Designing a minibinder against endoribonuclease YbeY

The target is endoribonuclease YbeY from a Tissierellia bacterium.

Target sequence: MDILIDSDRKIDALHLSLVCDAVRSVLEIEGLTGEGEVSILFVDDEEIQRLNDEYRGINEVTDVLSFPQFETIEDIRSQVYSVLGDVVINLDRCKEQASLFGHSLQREIAYLTIHSMYHLLGYDHMDPVEKTQMRQKEEKAFALIKGAE

Starting binder sequence: MKERRYHYLINDSGRIYLVSDDPEAAEELDEDIEFLPLEETAEEVRERIERRAKGAPRRGRKAKSR

Co-folded model of the target and the binder:
Amino acid sequence: MDILIDSDRKIDALHLSLVCDAVRSVLEIEGLTGEGEVSILFVDDEEIQRLNDEYRGINEVTDVLSFPQFETIEDIRSQVYSVLGDVVINLDRCKEQASLFGHSLQREIAYLTIHSMYHLLGYDHMDPVEKTQMRQKEEKAFALIKGAE
Amino acid sequence: MKERRYHYLINDSGRIYLVSDDPEAAEELDEDIEFLPLEETAEEVRERIERRAKGAPRRGRKAKSR
Repeated sequence: MDILIDSDRKIDALHLSLVCDAVRSVLEIEGLTGEGEVSILFVDDEEIQRLNDEYRGINEVTDVLSFPQFETIEDIRSQVYSVLGDVVINLDRCKEQASLFGHSLQREIAYLTIHSMYHLLGYDHMDPVEKTQMRQKEEKAFALIKGAE
Repeated sequence: MKERRYHYLINDSGRIYLVSDDPEAAEELDEDIEFLPLEETAEEVRERIERRAKGAPRRGRKAKSR
């Protein structure tokens, strides 16, 4: 699985490595061994607000947006090559969130990447059962990442 | 509208590359990031980077937030 990261600014090697580890953790937990690509975009408040408005009709800044291409993980397993979609991360909001809740920036980046990856794989949290299942998967994936605490 | 100027590729081994046609991009590069001249990358990889430098997120299923 190829990981492509594009940014309007230079990204610290630590943050690139955390995103990579988070993506690969999710793939490992879900047993996805096929070829493909995933796209990560680092943007600022203005750009993510524009994307949120354009794609979701919500003219607000947010910390992350995910753009899935598959309805279910089973659809992904059936592909020879999977373009999983895009994850858009607002690094400035990640810094604010980490400070506000007393978490490391590393923890916030890793968590948002894992959470968004599960959206790309077709998971959601629309009801309490789905929410609990998704959170359990996220916790397992997060446990595989060193340096995210 | 901001231009995406930094293009990173992480391969299956976990190697991190900064892919660019600008040799000044290698200036002050973290030791864990390898500079990869755009001309030395496979054509398929170059095409993916060029699409992404200009592209919006892919339309498909409904976008999700946190």

All structures and binding effects described here are computed, not measured.

1. What happens on changing the binder's strand leucine 9 to arginine and loop aspartate 12 to serine? Result: Predicted affinity holds steady, so the starting design remains the running best. Arg9 forms a salt bridge with target Asp2, and Ser12 removes a negative charge near target Asp2 and Glu35. Binder Arg4 loses its contacts, which may offset these gains.

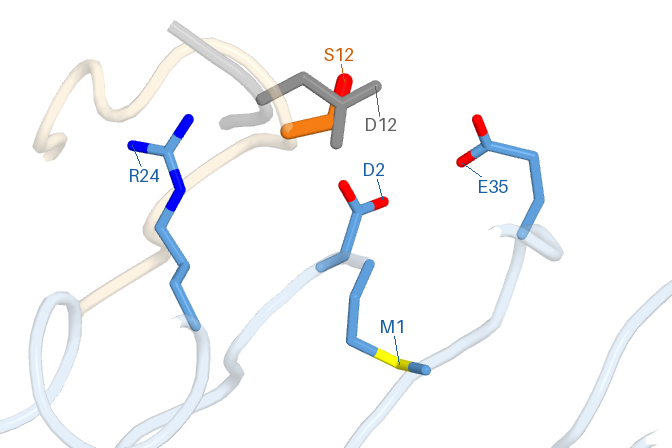
Aspartate 12 to serine near target Met1, Asp2 and Glu35, with the old side chain gray, the new orange and target residues blue. Dashes in these pictures mark polar contacts in a single prediction; the text counts only contacts that most of the models share.

2. In the binder's loops, what comes of glutamate 28 to serine, arginine 59 to leucine and arginine 66 to glutamine? Result: The mutant is predicted to be harmless, but is not kept. Ser28 hydrogen-bonds to target Lys10. Leu59 and Gln66 give up salt bridges yet stay against target Tyr55 and Asp63, respectively, suggesting those bridges are dispensable.

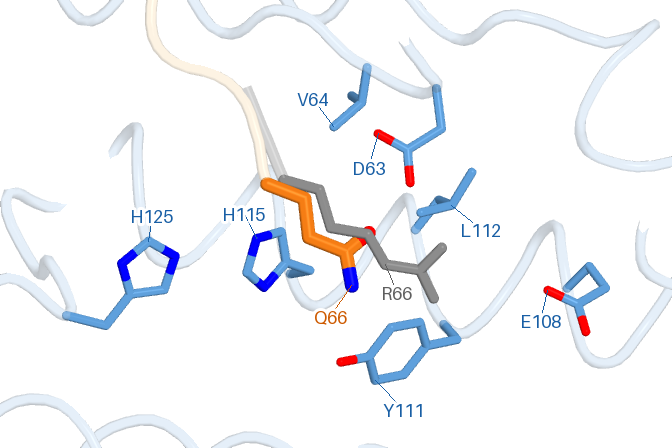
Arginine 66 to glutamine, with target Asp63, Glu108 and His115.

3. What follows from arginine 48 to serine and arginine 52 to histidine in the binder's helix? Result: Predicted affinity rises, and this mutant becomes the running best. Salt bridges to target Asp2, Glu37, Asp6 and Asp86 give way to hydrogen bonds, from Ser48 to target Glu37 and from His52 to target Asp86. His52 also meets target Leu41. Compact polar side chains may fit this sheet better than long arginines.

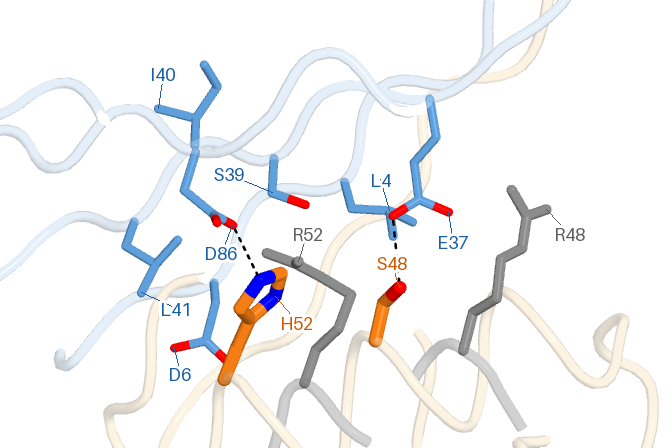
Arginine 48 to serine and arginine 52 to histidine, with target Glu37, Ser39, Leu41 and Asp86.

4. How does the binder respond to loop arginine 5 to lysine and helix glutamate 44 to arginine? Result: Predicted affinity is about the same, and neither replacement is kept. Lys5 loses the salt bridge to target Asp6, while Arg44 gains one to target Asp2 and hydrogen-bonds to target Tyr81. The effects may cancel.

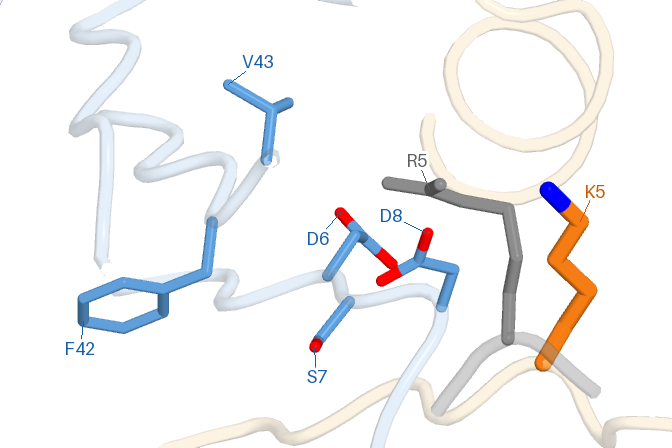
Arginine 5 to lysine, beside target Asp6, Ser7 and Asp8.

5. What about tyrosine 6 to phenylalanine and isoleucine 16 to leucine in the binder's strands, plus loop aspartate 12 to glutamate? Result: These are predicted to be harmless, and the running best stands. Phe6 preserves backbone pairing with target Ser7, Leu16 still meets target Leu16, and Glu12 still bonds to target Met1.

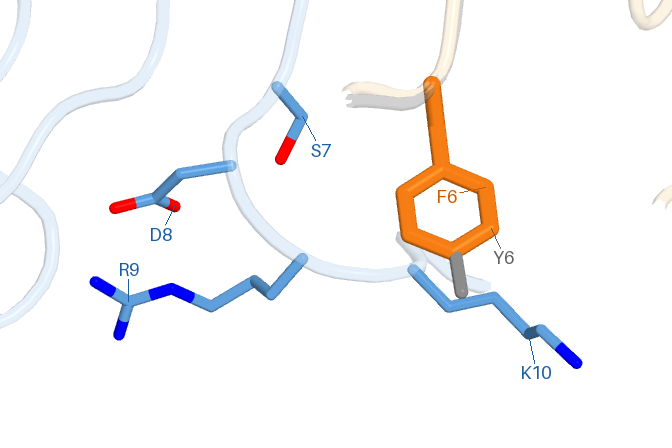
Tyrosine 6 to phenylalanine, along target Ser7 to Lys10.

6. What is the effect of arginine 58 to methionine and arginine 61 to glutamate in the binder's tail? Result: Predicted affinity hardly moves, and the mutant is set aside. The binder shifts: Met58 trades a salt bridge with target Glu37 for the target's Tyr55 and Phe67 rings, and Glu61 pairs its backbone with target Val64 instead of Pro68.

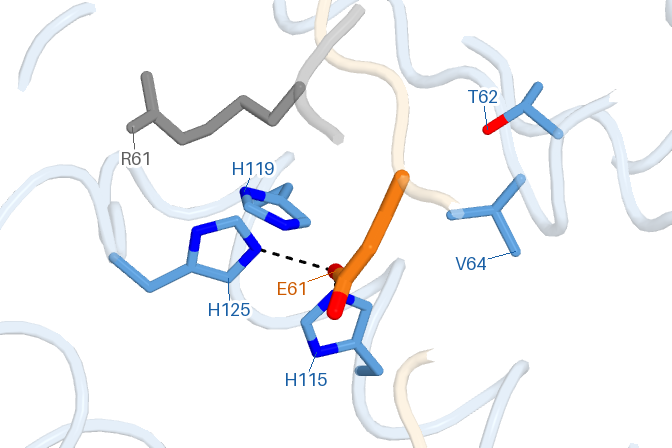
Arginine 61 to glutamate near target Thr62, Val64 and His125, with the old binder laid onto the new pose.

7. How does the binder fare with loop aspartate 30 to glutamate and helix glutamate 44 to asparagine? Result: The pair is predicted to strengthen binding and joins the running best. Glu30 keeps its bond to the backbone of target Ala13 and adds contact with target Asp12. Where Glu44 only grazes target Glu37, Asn44 hydrogen-bonds to it and to target Tyr81. A neutral amide plausibly suits this acidic neighbor better.

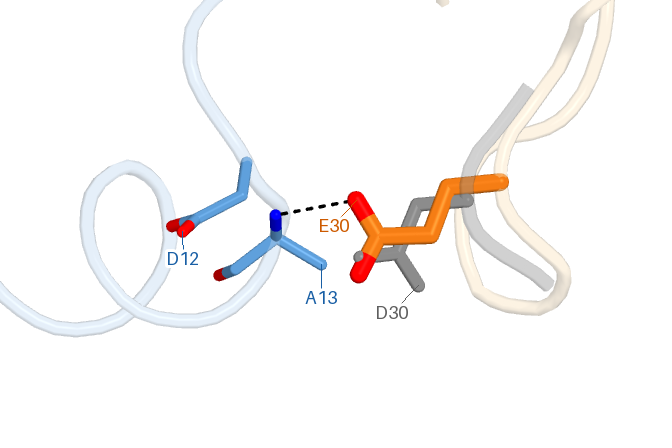
Aspartate 30 to glutamate, beside target Asp12 and Ala13.

8. What do strand tyrosine 8 to phenylalanine, helix asparagine 44 to arginine and tail arginine 66 to histidine do for the binder? Result: Predicted affinity stays level, so none is kept. Phe8 loses a hydrogen bond to target Ile11, and Arg44 loses those to target Glu37 and Tyr81. His66 perhaps compensates, swapping salt bridges for contacts with target Asp63, Tyr111, Leu112 and His115.

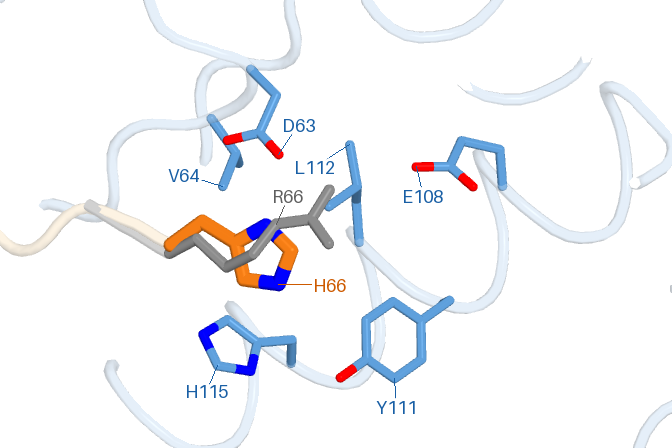
Arginine 66 to histidine, with target Asp63, Tyr111, Leu112 and His115.

9. In the binder's tail, what comes of arginine 59 to proline and serine 65 to alanine? Result: Predicted affinity falls, and both are dropped. Pro59 loses the salt bridge to target Glu54 and the contact with target Tyr55, while Ala65 loses hydrogen bonds to target Arg56 and His119. The binder also shifts, possibly because proline constrains its backbone.

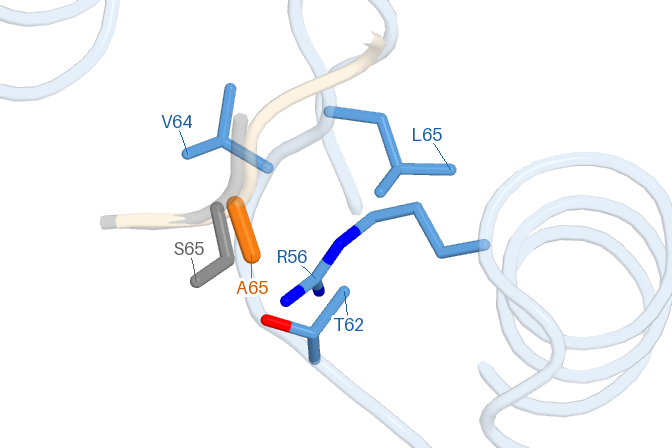
Serine 65 to alanine, near target Arg56, Thr62 and Val64.

10. What follows from glutamate 28 to tryptophan and arginine 66 to alanine in the binder's loops? Result: This mutant is predicted to be harmful and is discarded. Trp28 rests against target Lys10 without the former salt bridge. Ala66 makes backbone hydrogen bonds but, unlike glutamine or histidine, lets go of target Asp63, which may contribute.

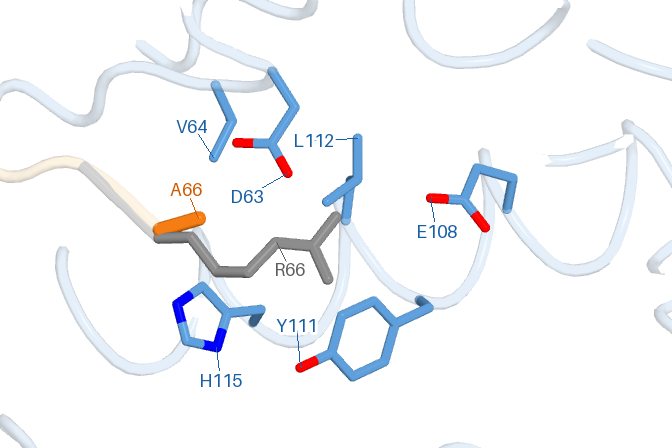
Arginine 66 to alanine, with target Asp63, Glu108 and His115.

11. How does the binder respond to loop lysine 2 to aspartate, strand tyrosine 6 to arginine and tail arginine 66 to lysine? Result: With predicted affinity essentially unchanged, the running best stays. Position 2 loses its salt bridges to target Asp8 and Asp44, but Arg6 retains backbone pairing with target Ser7, and Lys66 still bridges to target Asp63.

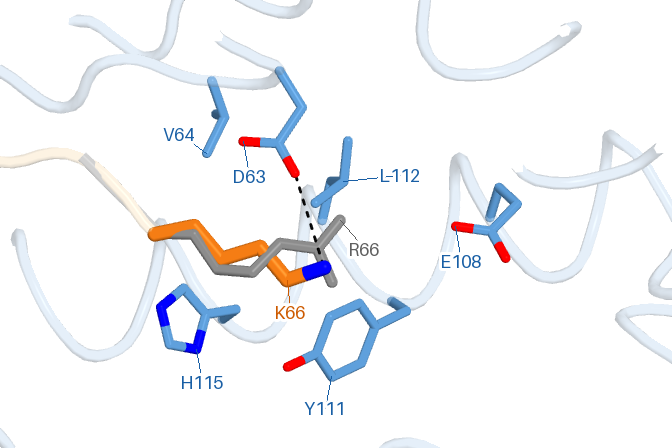
Arginine 66 to lysine, with target Asp63, Tyr111 and Leu112.

12. What happens on changing the binder's helix valine 45 to glycine and tail arginine 59 to tyrosine? Result: Predicted affinity decreases, and neither is kept. Gly45 loses contact with target Leu4, and neighboring binder Asn44 loses its hydrogen bonds, perhaps because glycine loosens the helix. Tyr59 leaves target Glu54 and Tyr55 for Asp86, so either replacement could be responsible.

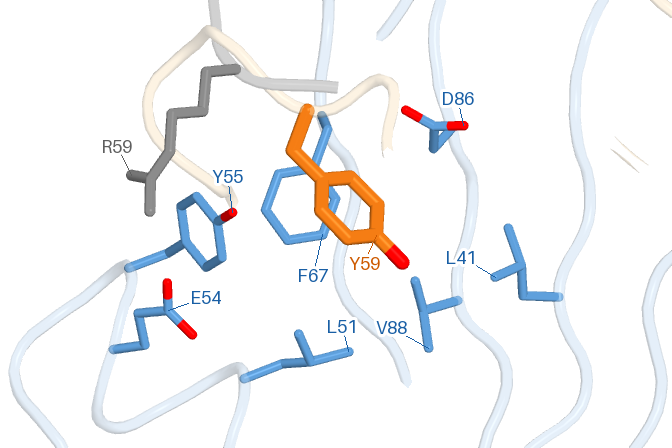
Arginine 59 to tyrosine, with target Glu54, Tyr55 and Asp86.

13. What about glutamate 43 to proline in the binder's helix, with alanine 63 to glutamate and serine 65 to alanine in its tail? Result: Predicted affinity increases, and all three enter the running best. Glu63 adds target Tyr55 to existing contacts with target Arg56 and Phe67, and binder Arg61 gains a salt bridge to target Glu71. However, position 43 has no steady target contact, Ala65 loses hydrogen bonds and other salt bridges break, so the contacts only partly explain the gain.

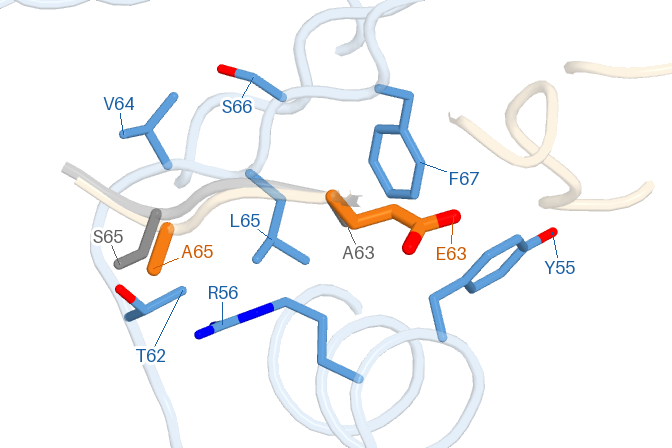
Alanine 63 to glutamate and serine 65 to alanine, with target Tyr55, Arg56 and Phe67.

14. How does the binder fare with helix valine 45 to methionine and tail glycine 60 to tryptophan? Result: Predicted affinity falls sharply, and the mutant is rejected. Met45 keeps target Leu4 and adds Asp2, while Trp60 presses against target Pro68 and Gln69, which glycine only brushes. Added contact does not explain the fall; crowding or lost tail flexibility might.

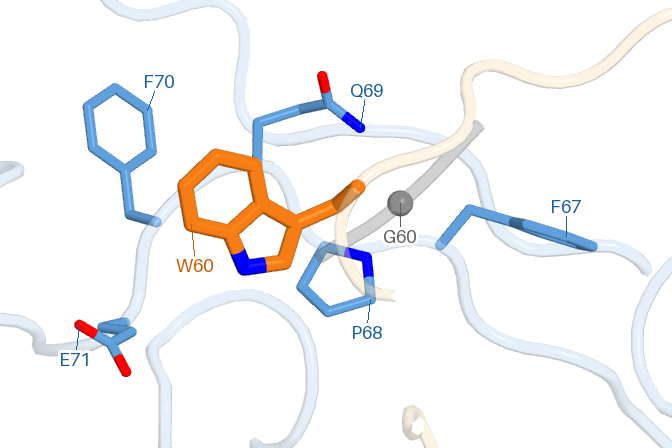
Glycine 60 to tryptophan, along target Phe67 to Glu71.

15. What do strand leucine 9 to alanine and tail arginine 61 to tyrosine do for the binder? Result: They are predicted to weaken binding and are dropped. Ala9 largely loses touch with target Asp2 and Leu4. Tyr61 keeps backbone pairing with target Pro68 but loses target Gln69, Phe70 and the Glu71 salt bridge. Either loss could matter.

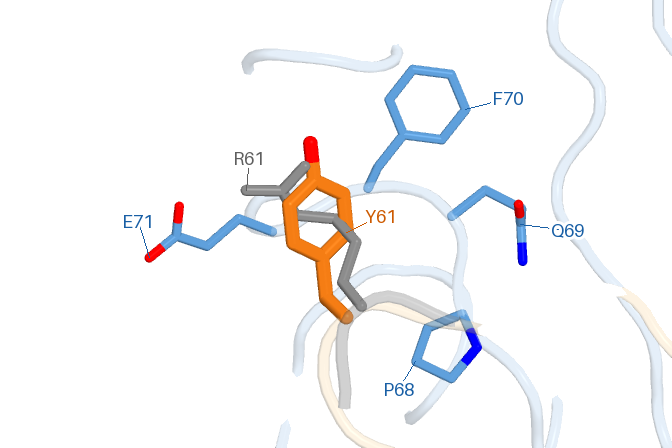
Arginine 61 to tyrosine, along target Pro68 to Glu71.

16. What is the effect of changing the binder's helix histidine 52 to asparagine and tail arginine 61 to lysine? Result: The pair is predicted to be harmless but is not adopted. Asn52 retains the hydrogen bond to target Ser39 and contact with target Asp6 and Leu41. Lys61 still lies along target Gln69 to Glu71, though without the salt bridge.

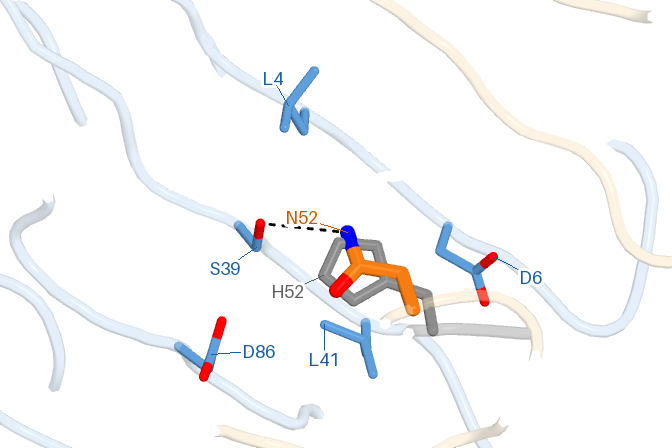
Histidine 52 to asparagine, with target Asp6, Ser39 and Leu41.

17. What follows from strand isoleucine 10 to phenylalanine and helix serine 48 to arginine in the binder? Result: Predicted affinity decreases, leaving the running best in place. Phe10 trades contact with target Ile5 for Ile3 and Arg24. Arg48 regains its salt bridge to target Glu37, but binder Asn44 loses that partner and binder Leu9 loses target Leu4. The larger side chains may displace their neighbors.

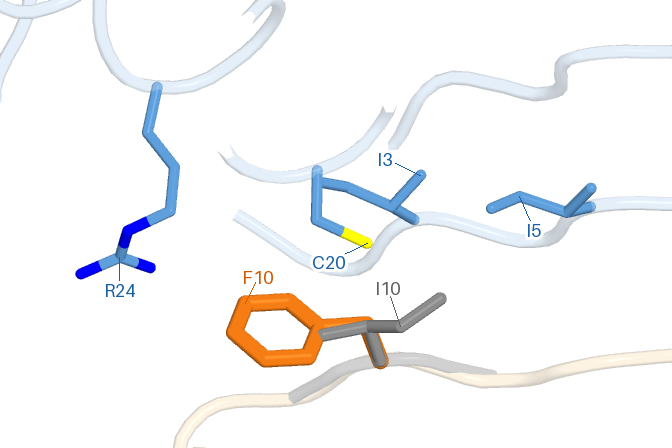
Isoleucine 10 to phenylalanine, with target Ile3, Ile5, Cys20 and Arg24.

The best design overall is mutant 13, which also carries the replacements of mutants 3 and 7. Its predicted affinity is far above that of the start, and its interface is modelled with confidence.

Final binder sequence: MKERRYHYLINDSGRIYLVSDDPEAAEELEEDIEFLPLEETAPNVRESIERHAKGAPRRGRKEKAR

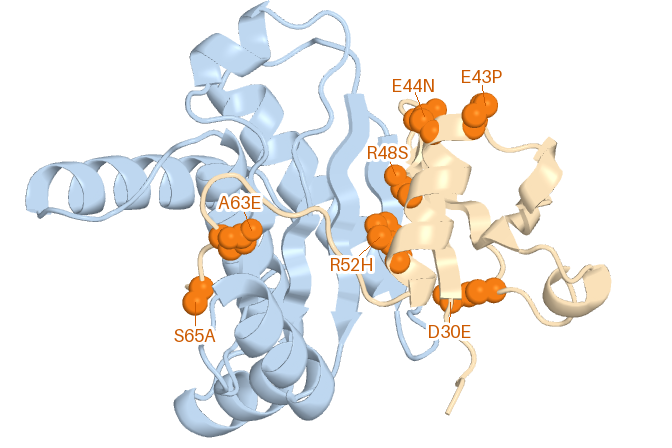
The final complex, with the target pale blue, the binder pale orange and side chains that differ from the start as orange spheres.

What does this target want from a binder? Because the replacements come in groups, preferences at single positions are inferences. The predictions favor a strand whose positions 6, 8 and 10 pair with the backbone of target Ser7, Ile5 and Ile3. Position 6 tolerates a ring or arginine, 8 accepts tyrosine or phenylalanine, 9 appears to need enough length to reach target Leu4, and isoleucine suits 10. In the binder's loop, Glu30 fits against target Ala13.

On the binder's helix, the predictions favor compact, neutral hydrogen-bonding side chains at 44, 48 and 52, facing target Tyr81, Glu37 and Ser39, with valine at 45 against target Leu4. Although this surface is acidic, mutants that add arginine here bring no predicted gain.

In the tail, they favor arginine or leucine at 59 against target Tyr55, glycine at 60, arginine or lysine at 61 in this pose, glutamate at 63, and a polar side chain at 66 that reaches target Asp63. Binder Pro57 and Lys64 also carry contacts but are untested. The predictions disfavor mutants that add bulk at 10, 45, 48 or 60, strip the side chain at 9, 45 or 66, or place tryptophan at 28, proline at 59, or tyrosine at 59 or 61.